Nanobody design against a Ferrovum PD-(D/E)XK endonuclease-like protein

The starting design was a 125-residue nanobody (VHH) that sat with CDR2 and CDR3 against a PD-(D/E)XK endonuclease-like domain-containing protein from Ferrovum sp. All structures and effects on binding described here came from computation, not experiment.

Target sequence: MLTFNPERHEYRWNGQVVPSVTQVLEPLSDYSMVPVAVLERKKQIGLAVHAAIELDLKGDLDESTIHPAWEGYFHGWRKFKEQSGFVVESTEQRVFSEKYRFAGTLDLVGALHRVPALIDTKTTTVLMPTVGPQTAAYAEGIKKTRINRYALQLSPDGKYNLEPCTDKGDWATFQAALTLWYWRQKCKKQ

Starting nanobody: QVQLVESGGGSVQAGGSLRLSCAASGYISDFKRMGWFRQAPGKEREGVAALLVEFGFKYYADSVKGRFTVSLDNAKNTVYLQMNSLKPEDTALYYCAAVKSDTRGFWLDDGYSYWGQGTQVTVSA

Predicted structure:
């Protein structure tokens, strides 16, 4: 059974700790030059936007909770929905790869023009190259390794960018990072 | 150590209303998410409602949507669950829960770190 402890940011499978996709990839992202307060603000915006998207898709979003600090990103989401013809099948889906022993939560699975699509939504100014390995890991987690993968970049001005993730090396990159993650855990147990 | 204490439980007839309170010994603003859970005898604990404290987003289980309302009073350091149109199937021990760290997740399914002792709600036919 897969469980998640939000205080520890920790997944467990049958009581054993497994990493999340983002934990595995964290060492490949360099935020050392970004002030802590800026990182925290971006995290808060991301959390608000993802929650609003989930409620919007359920038809449960209270419009009065839409805040000026993040409403532009949400506008970009609604514009994407209107213009792309994306049909959602699941949102905020928890995934676990028993074979490779990692977990995660993927944002969106559905179809673009009747073609299956996996979409990770981002509120960041720059799409990091790790989004490729990230979406490849989610695809493995749902056992749909040939699914079309995208990053949906939302902007505070209400624009969006739908970027395909097509690098055939993405899965191998994630696997390498996963191997290093488990190696580091083993070293900590000394 | 933060403690959560529920109150306001009791017995009501079907169609009645109750309001549960969850008081915290620390500041509720230190939590990122608060929720209400319930457990009927012989059943698993299930999520009922959740509140993302900073953003004001509210999430409800389908079984209670439209009947229950979660709210926050920062001045009284208290979270409420207003339960209207109560049914016998709502009979359970109700818990308040909280977590200080929030990652994206399933608002009614993810682990919470702080738990109250529970307050009994009994709804008779």
């Amino acid at each position: 059974m897969l469980t998640f402890n939000p205080e520890r940011h920790e997944y467990r499978w049958n009581g054993q700790v497994v990493p999340s996709v983002t934990q595995v990839l964290e060492p490949l992202s360099d935020y050392s030059m970004v002030p802590v307060a800026v990182l925290e603000r971006k995290k808060q915006i991301g959390l608000a936007v993802h929650a609003a998207i989930e409620l919007d898709l359920k038809g449960d979003l209270d419009e009065s909770t839409i805040h000026p600090a993040w409403e532009g990103y949400f506008h970009g989401w609604r514009k994407f929905k209107e213009q792309s013809g994306f049909v959602v099948e699941s949102t905020e889906q928890r995934v676990f790869s028993e074979k490779y022993r990692f977990a995660g939560t993927l944002d969106l699975v559905g179809a673009l023009h009747r073609v299956p699509a996996l979409i990770d939504t981002k509120t960041t100014t720059v799409l990091m190259p790790t989004v490729g390995p990230q979406t490849a890991a989610y695809a493995e987690g749902i056992k749909k390794t040939r699914i079309n993968r995208y990053a949906l970049q939302l902007s505070p001005d209400g624009k969006y960018n739908l970027e395909p993730c097509t690098d055939k090396g993405d899965w191998a990159t994630f696997q390498a990072a996963l191997t290093l993650w488990y190696w580091r855990q083993k070293c900590k147990k000394q | 150590q933060v403690q959560l204490v529920e109150s306001g439980g009791g017995s009501v007839q079907a169609g009645g209303s109750l309001r549960l309170s969850c008081a915290a010994s620390g500041y509720i603003s230190d939590f990122k998410r608060m929720g209400w859970f319930r457990q009927a005898p012989g059943k698993e604990r299930e999520g009922v409602a959740a509140l993302l404290v900073e953003f004001g987003f509210k999430y409800y289980a389908d079984s209670v949507k439209g009947r229950f309302t979660v709210s926050l009073d920062n001045a009284k350091n208290t979270v409420y669950l207003q339960m209207n149109s109560l049914k016998p199937e709502d009979t359970a021990l109700y818990y308040c829960a909280a977590v200080k760290s929030d990652t994206r997740g399933f608002w009614l399914d993810d682990g919470y770190s702080y738990w109250g002792q529970g307050t009994q709600v009994t709804v008779s036919a």

Numbering is sequential along each chain, with no antibody scheme. In CDR2, F55 lay on the target's helical L47 and A48, and F57 covered a hydrophobic patch that included A48, L55 and W70. In CDR3, residues 99 to 101 ran along the target's P6–E7 loop, T103 touched its F4, R104 formed salt bridges with its E92 and D107, and D110 paired with its R94. Each round made changes to the nanobody that was best so far, the incumbent, and was judged against it.

Round 1. L52I/S101Q gave a large predicted loss. In CDR2, L52 had only grazed target A51, whereas S101 in CDR3 had hydrogen-bonded to both target P6 and E7. The variant could not be placed with confidence, so its contacts are unknown. Glutamine may have been too long for this close approach to the loop, though L52I could have contributed.

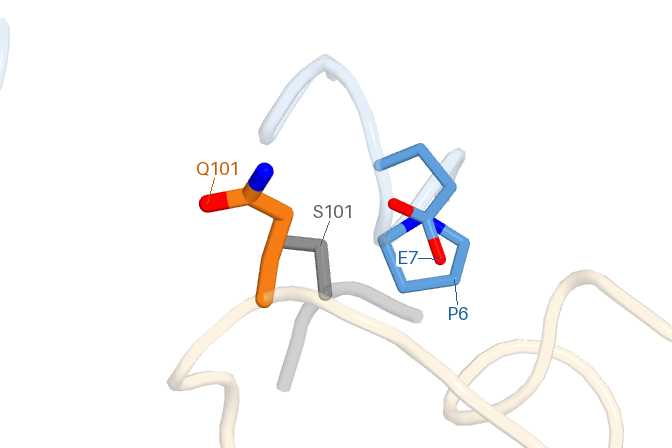
S101Q beside target P6 and E7, with the old side chain in gray, the new one in orange and target residues in blue. Only one of the repeated predictions is pictured each time, with dashes for its possible hydrogen bonds; the text counts only contacts that most of the models share.

Round 2. With T103Q/R104M, predicted binding was greatly reduced. Residue 103 shifted from target F4 to H9. R104 had lain along target L47 and H50 and paired with E92 and D107, while methionine held no stable contact. Removing the positive charge from two acidic partners was the likeliest cause.

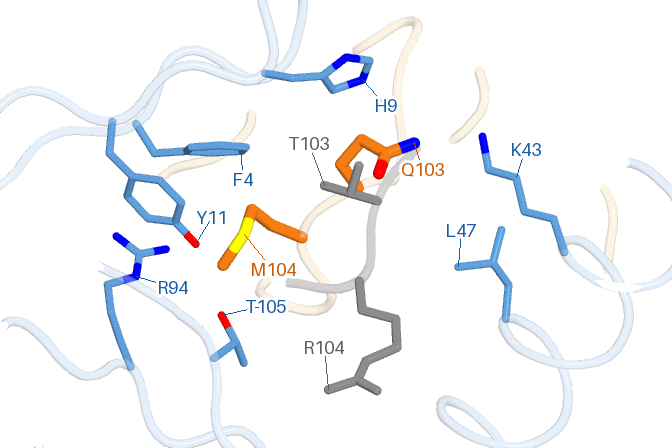
R104M and T103Q, with target residues including F4, H9, L47 and T105.

Round 3. R33E/S101T produced a large predicted loss. R33 in CDR1 had made no lasting contact with the target, and the variant had no reliable binding position. Threonine keeps serine's hydroxyl, but its extra methyl may have crowded the target's P6–E7 loop. The charge reversal at 33 could equally have disturbed the nanobody's own loops.

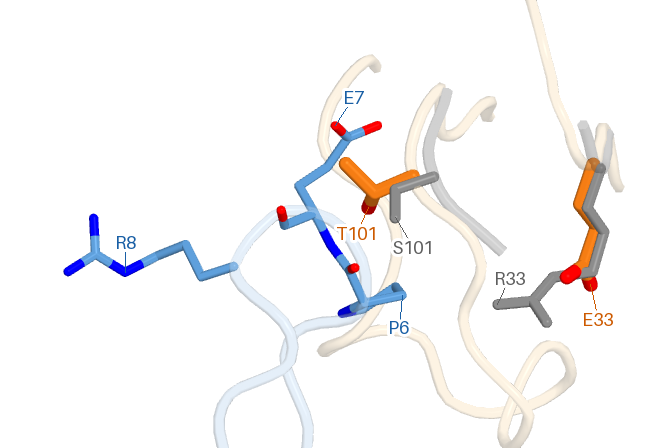
S101T and R33E, with the variant laid onto the earlier design's pose, and target P6, E7 and R8.

Round 4. After F57H/S113N, predicted binding fell sharply. Histidine kept target T65 and W70 but left the rest of the patch, including A48 and L55. A polar ring probably suited this greasy surface poorly. N113 in CDR3 hydrogen-bonded to target E7, and new salt bridges joined K32 to target E40 and the nanobody's E54 to target R41, without making up the deficit.

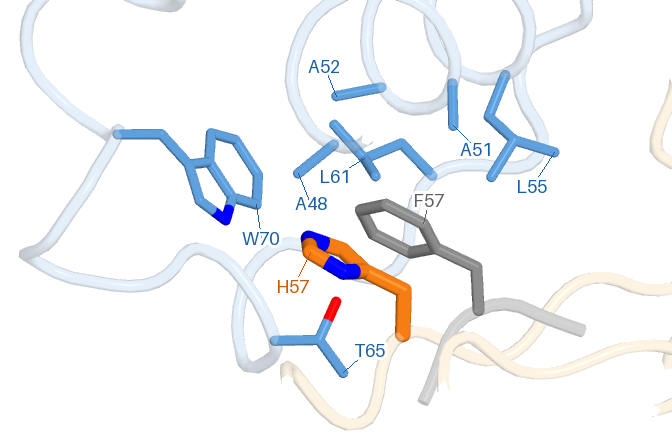
F57H at the target patch that includes A48, L55, T65 and W70.

Round 5. F57I/K100S/G111S came out as a predicted loss. Isoleucine covered less of the target patch, touching A48, A51 and W70. S100 kept the backbone hydrogen bond to target E7, and S111 gained a hydrogen bond to target R94, which F106 no longer touched. F55 reached target I45 and H67. These mixed contacts did not single out a cause.

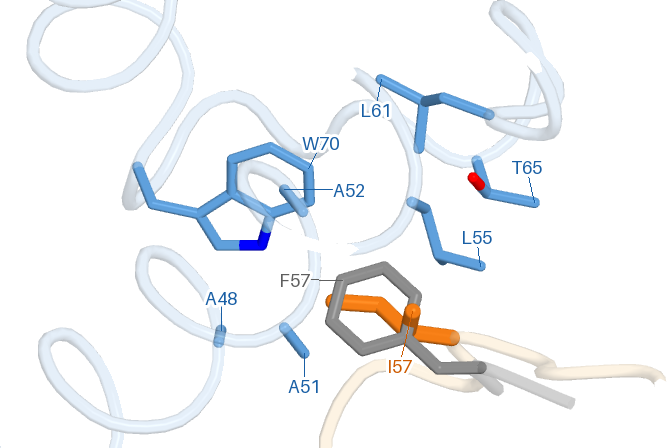
F57I at the target patch that includes A48, A51, L55 and W70.

Round 6. E54D/Y59H left predicted binding essentially unchanged. Either acid at position 54 only brushed target Q44. Histidine rested on target L55 and K58 as tyrosine had, with its hydrogen bond moving from K58 to D60. Both CDR2 substitutions preserved similar contacts, and neither was kept.

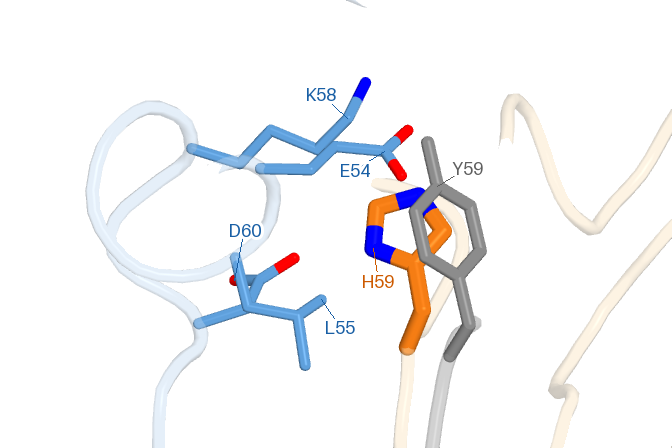
Y59H near target E54, L55, K58 and D60.

Round 7. D102L/G111S brought a predicted gain. Aspartate had hardly reached target K43 and L47, while leucine settled against L47. Position 111 stayed at the fringe of target F4 and P6. Putting a hydrophobic side chain against the helix was the more evident explanation, although the two changes were not separated. This variant became the incumbent.

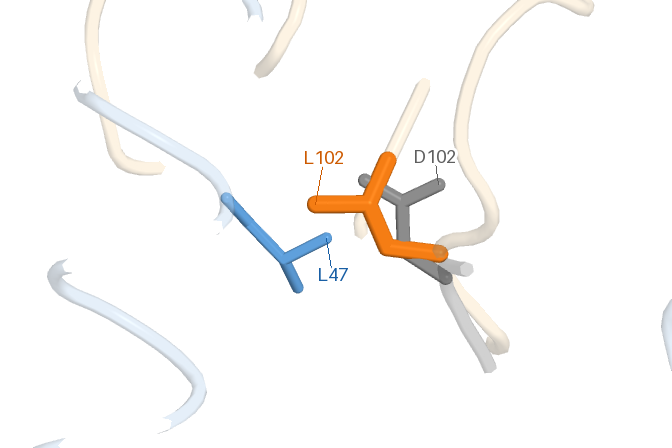
D102L next to target L47.

Round 8. Under F57I/W107R/L108E, predicted binding improved. I57 touched only target A48 and W70, but neighboring F55 gained target H67 and A69, and the nanobody's E54 paired with target R41. E108 came to lie against target R94 as F106 and D109 lost it. R107 gave up tryptophan's contacts with target E54 and L55 and sat near the like-charged K58, so it offered no obvious benefit. A resettling of CDR2 may have helped, but F57I had also been part of the loss in round 5. All three changes passed into the incumbent.

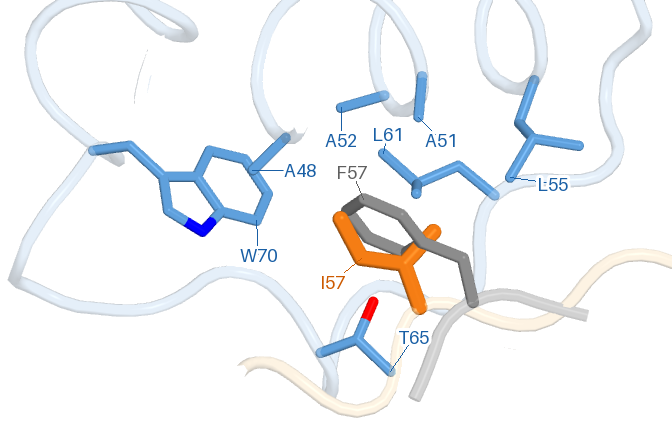
F57I with target residues including A48, L55, T65 and W70.

Round 9. L52Y/T103V/S113P led to a large predicted loss. Y52 pressed more firmly on target L47 and A51, and V103 kept threonine's contacts with target F4, P6 and H9. Proline could not make the hydrogen bond S113 now had to target E7, and K100 lost its bond to E7 too, though Y114 gained one. Disruption along that loop, or the missing hydroxyl at 103, may have been responsible.

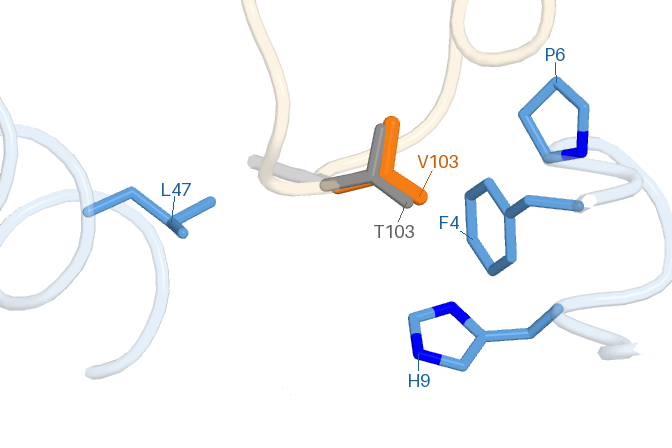
T103V among target F4, P6, H9 and L47.

Round 10. For L102M/S113Y/Y114K, the result was a predicted loss. L102 in the incumbent spanned target E40, K43, Q44 and L47, of which methionine kept only K43 and Q44. Y113 touched target E7 without serine's hydrogen bond, and K114 made no consistent contact. Thinner helix coverage and the lost bond were both plausible costs.

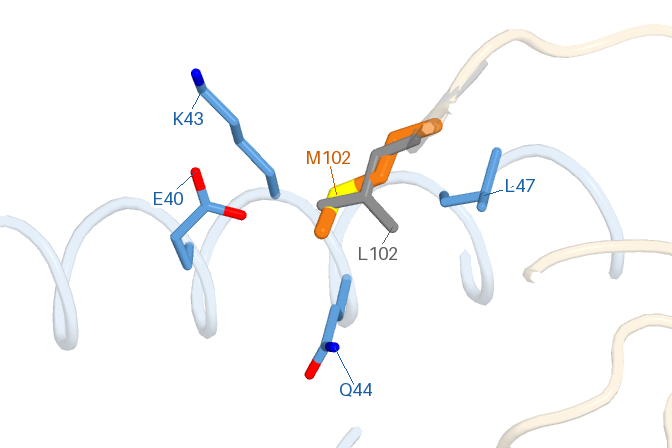
L102M along target E40, K43, Q44 and L47.

Round 11. R104I/R107L/Y112W reduced predicted binding. Isoleucine touched target E92 and T105 but could not replace arginine's salt bridges or its contacts with target L47 and H50. L107 removed the like-charge approach to target K58 without finding a partner, and W112 stayed peripheral. As in round 2, the loss pointed to the charge at 104.

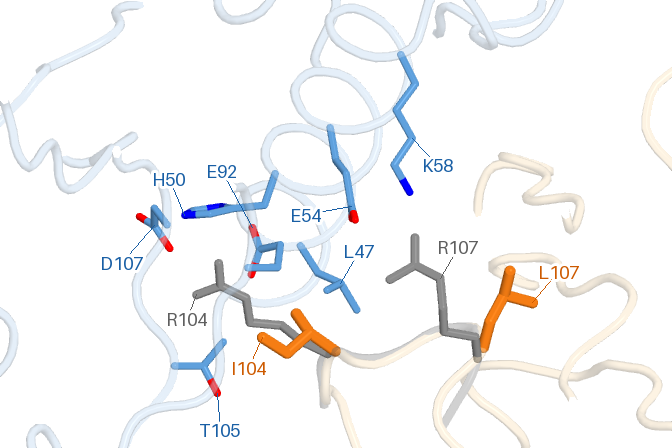
R104I and R107L, with target residues including H50, K58, E92 and D107.

Round 12. I57L/L102D was a predicted loss. L57 covered more of the target than isoleucine, adding A52, L55 and T65. D102, however, gave up leucine's helix contacts and brought its negative charge near target E40, and D110 lost hold of target F4. This agreed with round 7 in suggesting that leucine suited 102 better than aspartate.

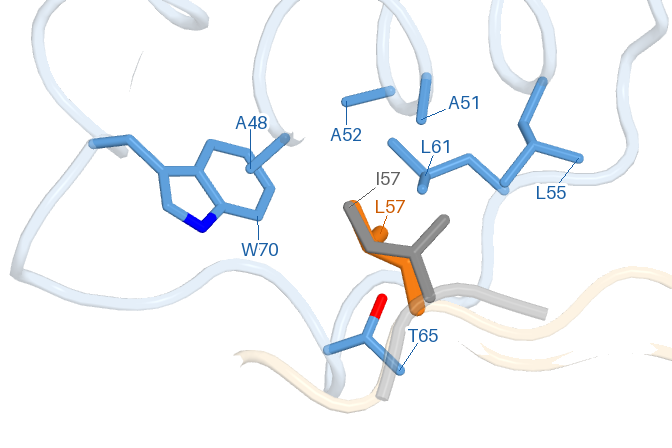
I57L at the target patch that includes A48, A52, L55, T65 and W70.

Round 13. With L102I/S111K, predicted binding stayed about level. I102 retained target K43, Q44 and L47, so a second branched aliphatic residue appeared to serve. K111 traded the hydrogen bond S111 now made to target R94 for contact with target F4, and put its charge near R94. Gains and costs may have canceled, and the incumbent stood.

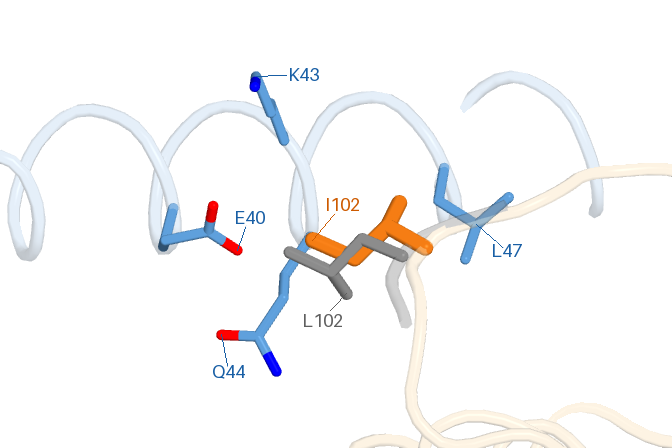
L102I along target E40, K43, Q44 and L47.

Round 14. I57F/L102F greatly reduced predicted binding. F57 recovered its broad patch, but F55 lost target H67 and A69 and the nanobody's E54 lost target R41, undoing the CDR2 contacts gained in round 8. F102 touched only target L47. Either ring may have been too bulky for the way the nanobody now sat.

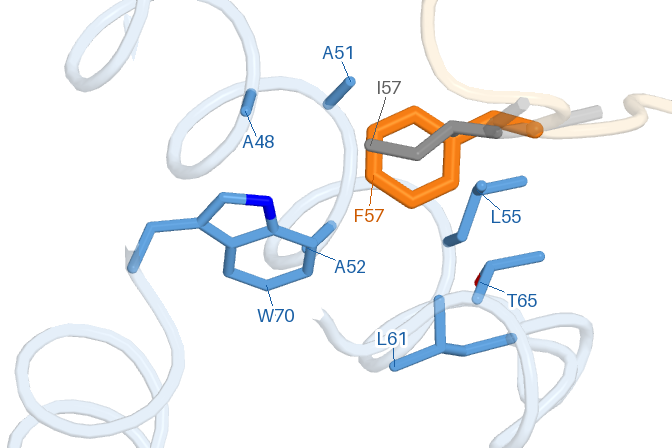
I57F against target residues including A48, L55, L61 and W70.

Round 15. I57L/S101R registered a predicted loss. Leucine again spread further, reaching target A52 and L55. R101 formed a salt bridge with target E7 and a hydrogen bond to its backbone, but serine's bond to target P6 disappeared, as did K100's to E7. The new charge pair may not have repaid the altered fit, though I57L had now figured in two losses.

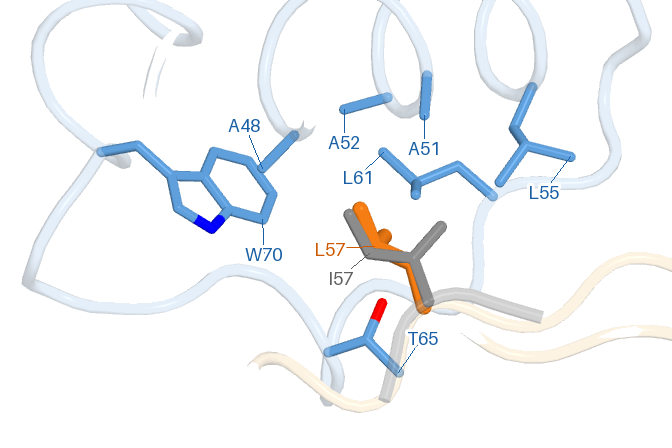
I57L beside target residues including A48, A52, L55 and W70.

Round 16. F55D/S101G resulted in a large predicted loss. Aspartate hydrogen-bonded to target Q44 and still touched A48, but abandoned H67, A69 and W70. Glycine had no hydroxyl to offer the backbone of target P6, and L102 slipped off target L47. Losing either the aromatic ring or the serine could explain the drop.

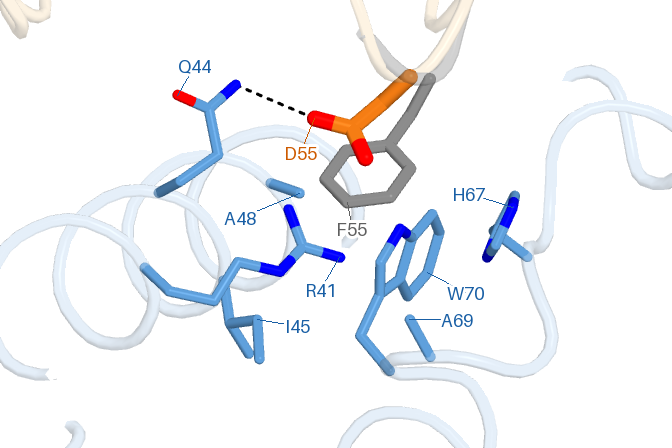
F55D with target residues including Q44, A48, H67, A69 and W70.

Round 17. Following T103I/S113D, predicted binding was much reduced. I103 touched the same target residues as threonine, F4, P6 and H9, so its contacts revealed no fault. D113 hydrogen-bonded to the backbone of target E7 but placed one acid beside another, and K100 lost its bond to E7. Repulsion was a likely contributor.

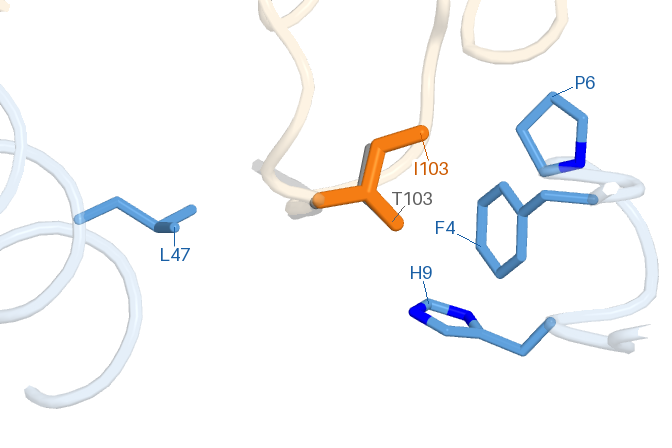
T103I within reach of target F4, P6, H9 and L47.

Round 18. K32W/K100S yielded a predicted gain. In CDR1, lysine had scarcely met target Q44, whereas tryptophan lay on both Q44 and L47. S100 lost the backbone hydrogen bond to target E7, L102 left target L47, and F55 left target A69. The broad indole on the helix was the likelier source of the gain, though it was not tested alone. Both changes were kept.

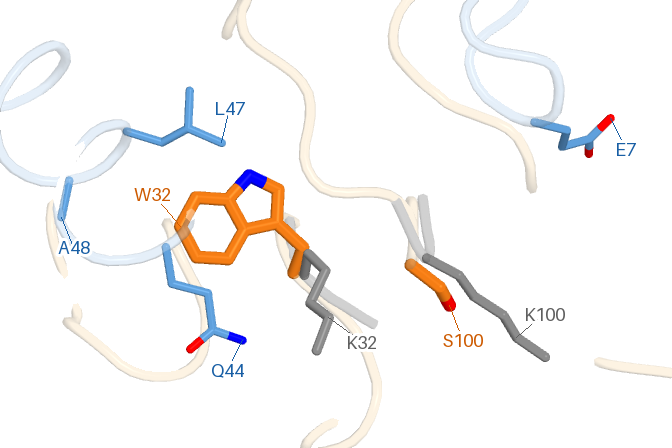
K32W and K100S, with target E7, Q44, L47 and A48.

The round 18 variant was the best overall, with a confidently modelled interface and a large predicted gain over the start. It carried K32W/F57I/K100S/D102L/W107R/L108E/G111S.

Final nanobody: QVQLVESGGGSVQAGGSLRLSCAASGYISDFWRMGWFRQAPGKEREGVAALLVEFGIKYYADSVKGRFTVSLDNAKNTVYLQMNSLKPEDTALYYCAAVSSLTRGFREDDSYSYWGQGTQVTVSA

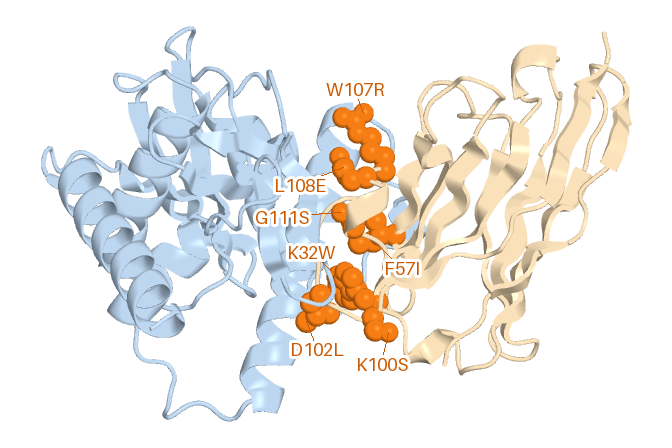
The whole final complex, with the target in pale blue, the nanobody in pale orange and side chains that differ from the start as orange spheres.

Since changes always came in groups, the preferences are inferences. On the target helix bearing K43, Q44, L47 and A48, the predictions favored hydrophobic cover: tryptophan at nanobody position 32 and leucine or isoleucine at 102. They favored F55 and a compact I57 against target A48 and W70, with the nanobody's E54 paired to target R41. Broader contact at 57 did not by itself mean better predicted binding.

Across the target's loops and strands, the predictions favored specific polar partners: R104 for the acidic E92 and D107, and D110 with S111 for R94. They also favored small hydroxyl side chains, S101, T103 and S113, along target F4, P6 and E7, where every variant replacing one of the three showed a predicted loss. They argued against an uncharged residue at 104, a polar replacement at 55 or 57, an aromatic ring at 102, and acids at 102 or 113, where they face the target's own E40 and E7.